Researcher: The target is the ribonuclease VapC from Betaproteobacteria, with this sequence: MGLVVIDTNVVLDLFVFDDPAVAPLRAALVESRVAWIATEAMREELRRVLDYPHLARRLGATGADVVLADFDRHTRRVEPADKAPFTCRDPDDQRFIDLAVAHGAALLSKDAQVLALARRLVRVGVRVTRSWAPPTEEVGT

The starting design is a 66-residue minibinder: PKTLKDFEKDPDLLYEAFEAFLLKNYGLDIVKLTRSEMEKYFDKFIEANYPEDAKKLKSIYIKYIR

Co-folded model of the target and the binder:
């Protein structure tokens, strides 16, 4: 079972927008084929983002609590990681990179600054992608 | 008209400006778009209204608008 770290923008796709592109990720989480790790700081970031007016309007009065409950149900809470030797130009994304490197986890992000580090990250076992797909070794290569 | 500084201070203003652009120029409701359609139309919005601020505004979009 692999580990995944999920950037806040992909978490929104998963629990707020129900984007069709995240259906494989949702299935893998529900079926425990991948484990989603997160820190308390990442939960707090999600909580703040859910308070933005356009999201609050979309979610309604209790929707943020439901999203946070889904987050809590699907995540394994872990301690923050030390800073990785890779620096993202966007400091808000650094904690996701740090955690993925520390655990050898896949990193899901749509942020161009994170994706720009993809080649360096793969050298330490961290794949960065915009969307999740099953590992190819699962299909009998 | 709103500026990059306004959007940095209150990202919901960026959402509102993009929503108005979609409705005015394409008759589109932002909540009915896929993520791919939003990304495509956001590029058009930036090109039409804020071409010099594209990098910064795309960063705001990725974090906050969807």
């Amino acid at each position: 079972m692999g580990l995944v770290v999920i950037d806040t923008n992909v978490v929104l796709d998963l629990f707020v927008f129900d984007d069709p592109a995240v259906a494989p990720l949702r299935a893998a989480l529900v079926e425990s084929r991948v484990a989603w790790i997160a820190t308390e700081a990442m939960r707090e970031e999600l909580r703040r983002v859910l308070d933005y007016p356009h999201l609050a309007r979309r979610l309604g009065a209790t929707g943020a609590d439901v999203v946070l409950a889904d987050f809590d149900r699907h995540t394994r809470r872990v301690e923050p990681a030390d800073k990785a030797p890779f620096t993202c130009r966007d400091p808000d994304d650094q904690r996701f990179i740090d955690l993925a490197v520390a655990h050898g986890a896949a990193l899901l992000s749509k942020d161009a600054q994170v994706l720009a580090l993809a080649r360096r990250l793969v050298r330490v076992g961290v794949r960065v992608t915009r969307s999740w797909a099953p590992p190819t070794e699962e299909v009998g290569t | 008209p709103k500026t990059l500084k306004d959007f940095e201070k209150d990202p919901d203003l960026l959402y509102e400006a993009f929503e108005a652009f979609l409705l005015k120029n394409y008759g589109l409701d932002i909540v009915k778009l896929t993520r791919s359609e939003m990304e495509k139309y956001f590029d058009k919005f930036i090109e039409a209204n804020y071409p010099e601020d594209a990098k910064k505004l795309k960063s705001i979009y990725i974090k906050y608008i969807r």

How does it sit on the target?

Modeller: The prediction cannot place it with any confidence. Every structure and effect we discuss is computed, and none comes from a binding measurement.

Researcher: The starting design is our incumbent, the best so far, on which each mutant is built. What do the binder mutations D12K and Y64F do?

Modeller: The predicted effect is negative. One reverses a charge in helix 2 and the other removes a hydroxyl in helix 4, but neither design is reliably placed, so contacts cannot explain the result.

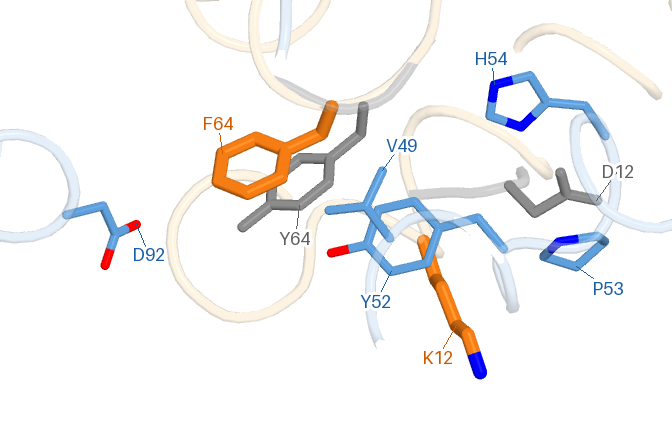
D12K and Y64F near target Y52, P53 and H54, with old side chains gray, new ones orange and target residues blue. Only one of the repeated predictions is pictured each time, with dashes for its possible hydrogen bonds; only those that persist from model to model count as bonds in the text.

Researcher: What about R35M, in helix 3?

Modeller: That mutant is inferior by the score. A positive side chain becomes hydrophobic, and the binder's position remains too uncertain to suggest a reason.

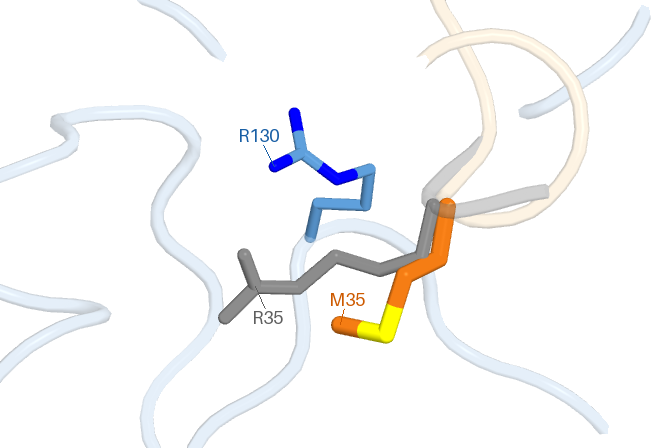
R35M near target R130, with the old binder overlaid on the new pose.

Researcher: And D12E with Y64R?

Modeller: Predicted affinity is essentially unchanged, so the incumbent stays. This mutant does settle on the target: E12 rests against target P53, while R64 lies against target Y52 and hydrogen-bonds to it. Those contacts bring no clear advantage.

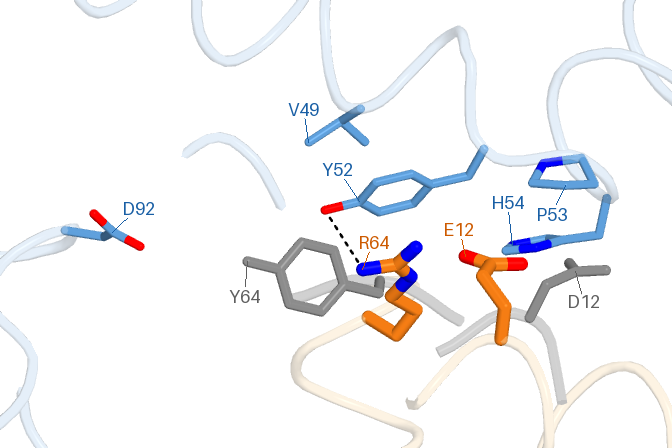
D12E and Y64R with target Y52, P53 and H54.

Researcher: How does Y64L fare with R66V?

Modeller: Predicted affinity decreases. Helix 4 loses an aromatic ring and the final residue loses its charged side chain, but there is no dependable interface to interpret before or after.

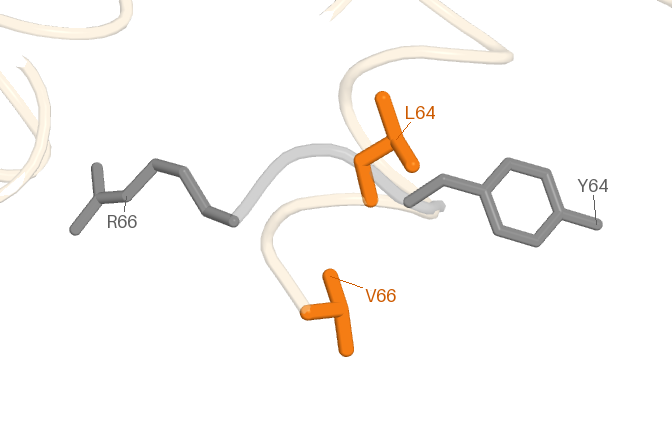
Y64L and R66V, with the old binder overlaid on the new pose and no target residue near enough to draw.

Researcher: What does V31Y do, in the loop before helix 3?

Modeller: The predicted effect is strongly positive, and this mutant becomes the incumbent. The binder now takes a definite position, with Y31 against target R58. A broad ring can cover an arginine side chain better than a short valine can, which may anchor the loop.

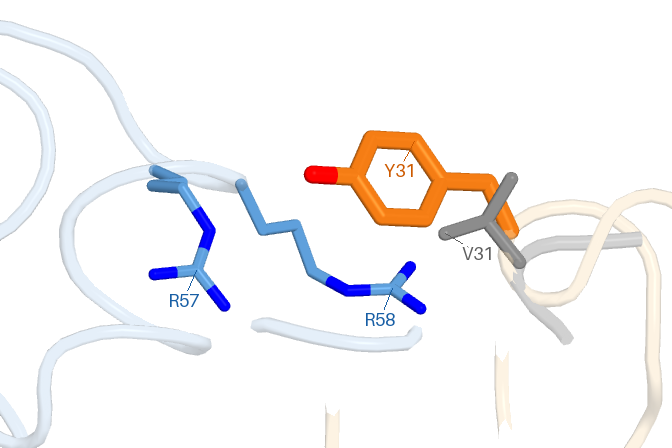
V31Y beside target R57 and R58.

Researcher: With Y31 carried forward, what about D12T?

Modeller: Predicted affinity decreases sharply. In the incumbent, D12 touches target P53 and forms a salt bridge with target R57. Threonine cannot supply that charge, which probably explains why the mutant has no settled position.

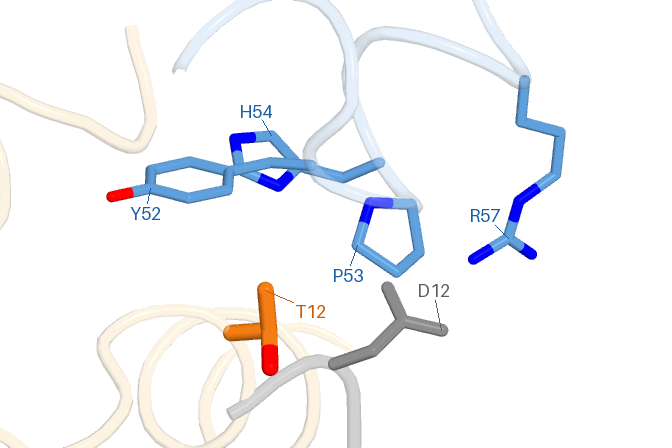
D12T with target P53, H54 and R57.

Researcher: And R35K together with Y64F?

Modeller: That pair is far inferior by the score, and the placement becomes uncertain. Binder R35 forms a salt bridge with target D13, contacts target F17 and D19, and has a backbone hydrogen bond with D19, though it lies near the target's positive K110. Binder Y64 rests on target Y52 and has a backbone hydrogen bond with target H54. Either mutation could be responsible.

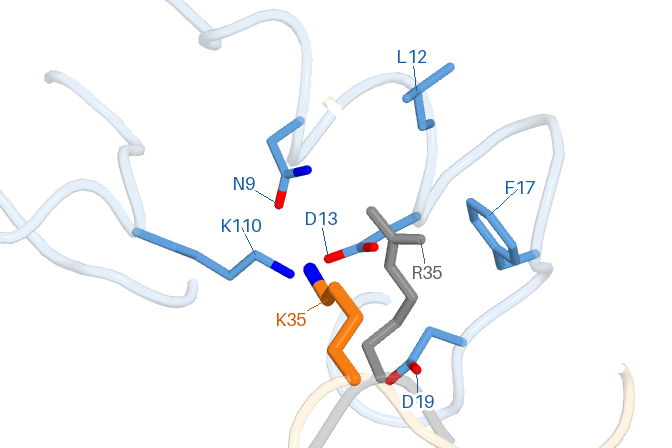
R35K overlaid on the incumbent's pose, with target D13, F17, D19 and K110.

Researcher: What happens with Y15H, in helix 2?

Modeller: The predicted effect is strongly negative. Y15 lies against target H54, and with histidine the binder no longer docks convincingly. The smaller, more polar ring may cover that residue too poorly.

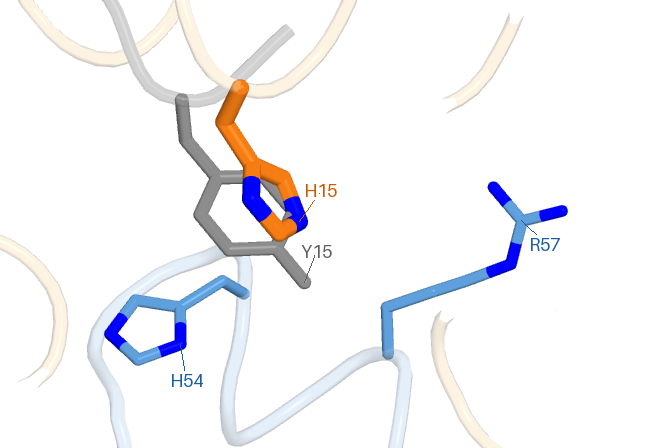
Y15H beside target H54 and R57.

Researcher: How about the loop mutations Y31F and T34S?

Modeller: Together they greatly decrease predicted affinity. Y31 meets target R58 and T34 meets target P20, whereas the mutant cannot be reliably placed. Only a hydroxyl and a methyl group are removed, but their effects cannot be separated here.

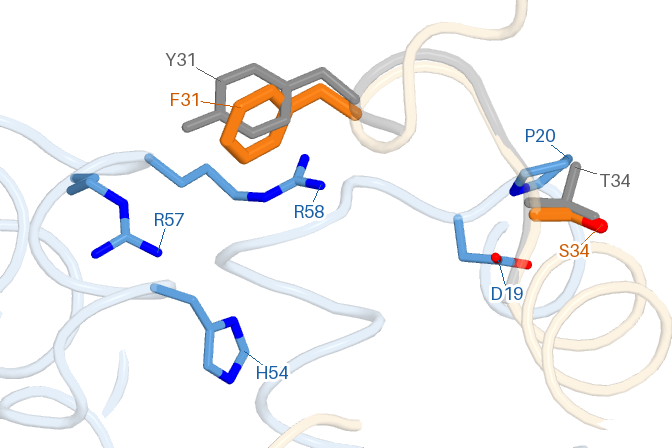
Y31F and T34S overlaid on the incumbent's pose, with target P20 and R58.

Researcher: What does Y64F do alone?

Modeller: It is far inferior by the score. Phenylalanine keeps the ring that meets target Y52, yet the docking becomes uncertain. That points to a role for the hydroxyl, although the contacts with target Y52 and H54 do not establish what it is.

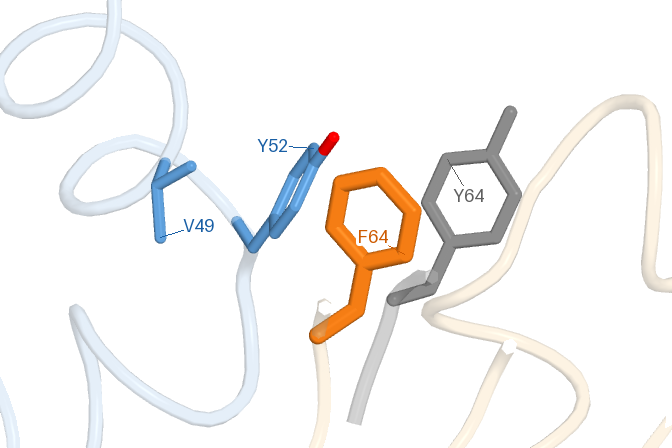
Y64F near target V49 and Y52.

Researcher: And I30Y with K63Y?

Modeller: There is a large decrease in predicted affinity. Loop residue I30 only grazes target R58, and K63 in helix 4 just brushes target Y52 and D92. Such light contacts do not explain why the mutant loses its defined position; added bulk or lost charge might.

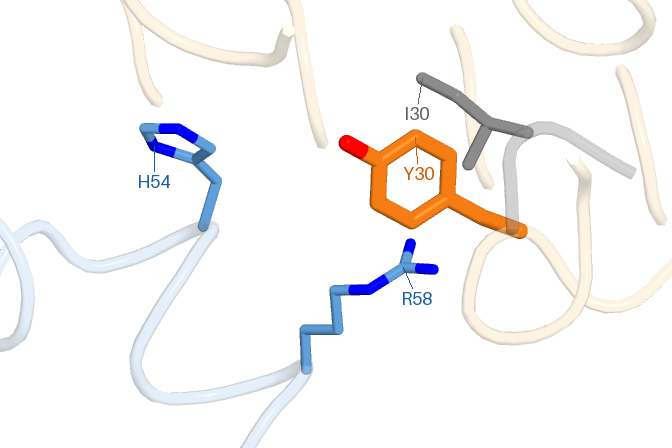
I30Y near target H54 and R58.

Researcher: What about Y15K with Y64T?

Modeller: Their predicted effect is strongly negative, with no trustworthy placement left. The rings that lie against target H54 and Y52 both go, which plausibly strips that patch of its packing, though neither mutation can be singled out.

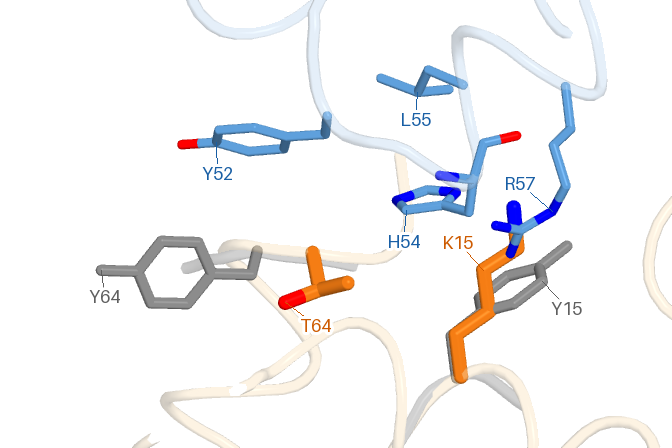
Y15K and Y64T overlaid on the incumbent's pose, with target Y52, H54 and R57.

Researcher: How do R35M and S36R fare together in helix 3?

Modeller: This mutant is superior by the score, and both mutations join the incumbent. M35 gives up the salt bridge with target D13, keeps the backbone hydrogen bond with target D19, and packs against target K110, where arginine brought like charges together. Position 36 makes no lasting target contact either way. Elsewhere, binder E39 gains a salt bridge with target R130, binder I62 meets target K110, and binder D12 hydrogen-bonds to the backbone of target H54.

Relieving repulsion may help once Y31 is in place. However, R35M alone is unfavorable in the starting design, so the gain could depend on that changed background, on S36R, or on both.

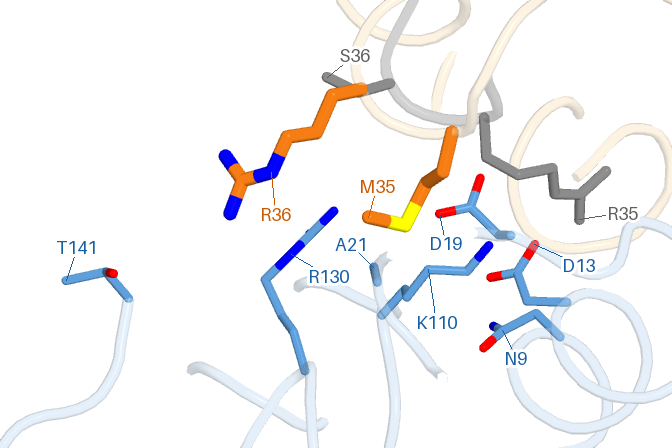
R35M and S36R with target D13, D19, K110 and R130.

Researcher: What do K2P and E16K do?

Modeller: Predicted affinity increases greatly, making this the new incumbent. The contacts do not explain it. Position 2, in a loop, has no steady contact before or after. In helix 2, E16 hardly reaches target R57, and K16 puts a like charge near it. Binder I65 gains a backbone hydrogen bond with target H54, while binder D12 loses its bond to that residue and binder K63 loses a salt bridge with target D111.

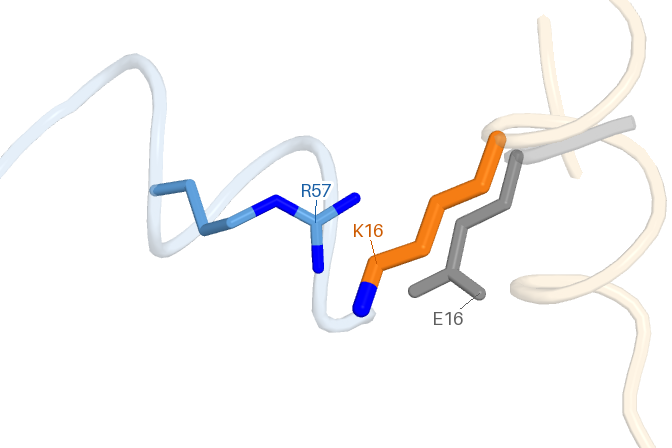
E16K beside target R57.

Researcher: And Y64L on this background?

Modeller: The predicted effect is strongly negative. Y64 still engages target Y52 and H54 in the incumbent, but with leucine the binder's position is unresolved. As with phenylalanine, hydrophobicity alone seems insufficient.

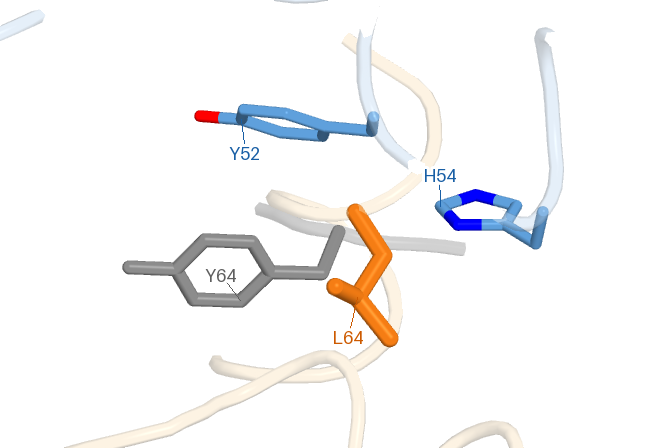
Y64L with target Y52 and H54.

Researcher: What about Y31L?

Modeller: By the score, it is far inferior. Y31 has both packing and a backbone hydrogen bond with target R58, which L31 only skims. Binder K63 regains its salt bridge with target D111, but that apparently cannot make up for the missing tyrosine.

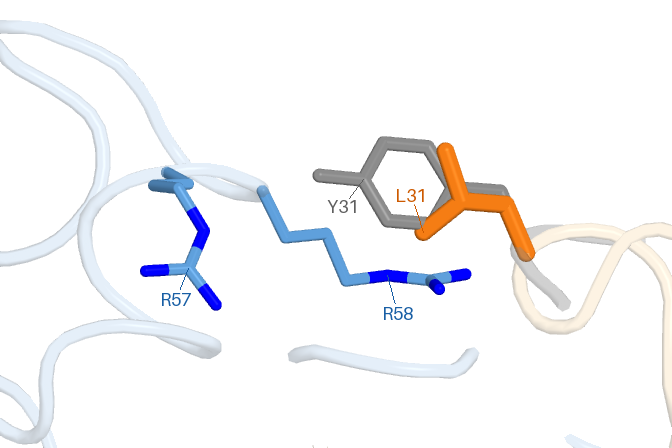
Y31L beside target R57 and R58.

Researcher: How does D12P fare with I62V?

Modeller: Predicted affinity decreases steeply, and no reliable docking remains. Proline removes the acid that contacts target P53 and pairs with target R57, and it may disturb helix 2. Valine shortens the helix 4 side chain that rests on target K110 and D111. Either could account for the loss.

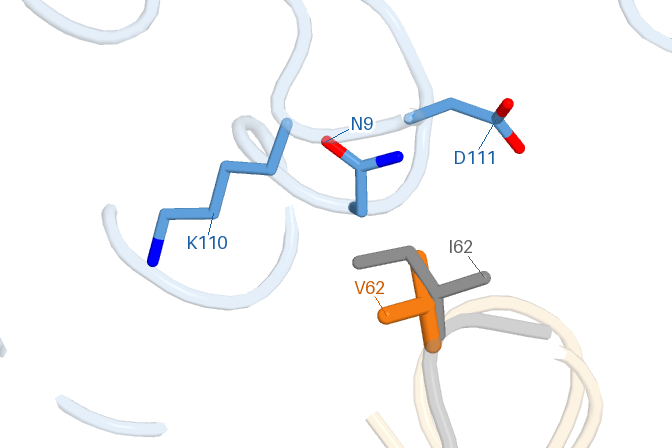
I62V with target N9, K110 and D111.

Researcher: Which design is best overall?

Modeller: The one carrying K2P, E16K, V31Y, R35M and S36R. It is far superior to the start by the score, and its interface is confidently predicted. Its sequence is: PPTLKDFEKDPDLLYKAFEAFLLKNYGLDIYKLTMREMEKYFDKFIEANYPEDAKKLKSIYIKYIR

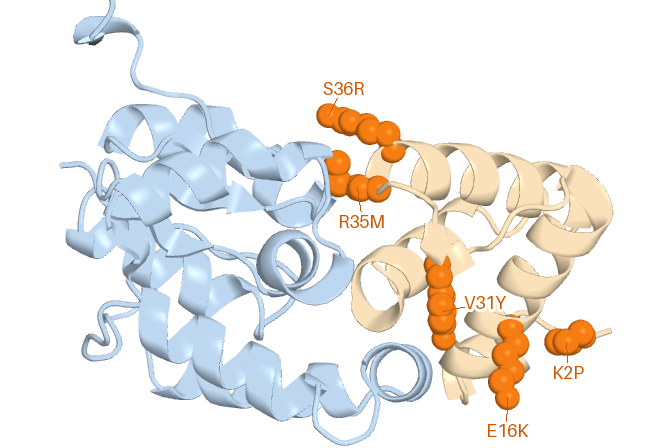
The whole final complex, with the target pale blue, the binder pale orange and side chains that differ from the start as orange spheres.

Researcher: So what does this target want from a binder?

Modeller: The predictions favor tyrosines along the target stretch from Y52 to R58: binder Y31 on target R58, binder Y15 on target H54, and binder Y64 on target Y52. They also favor an acid at binder position 12 to pair with target R57. Single mutations support each of these.

The rest of the modelled interface is less directly tested. Binder T34 meets target P20, and the hydrophobic binder residues M35 and I62 rest on target K110. Salt bridges join binder E39 to target R130, binder K63 to target D90, and binder R66 to target D13 and D19, with R66 also lying against target F17. In the binder, M35 with R36 and P2 with K16 are supported only as pairs.

The predictions argue against removing the charge at binder position 12, or using histidine at 15, leucine at 31, or leucine or phenylalanine at 64. Even a substitution as mild as dropping one hydroxyl can undo this modelled interface.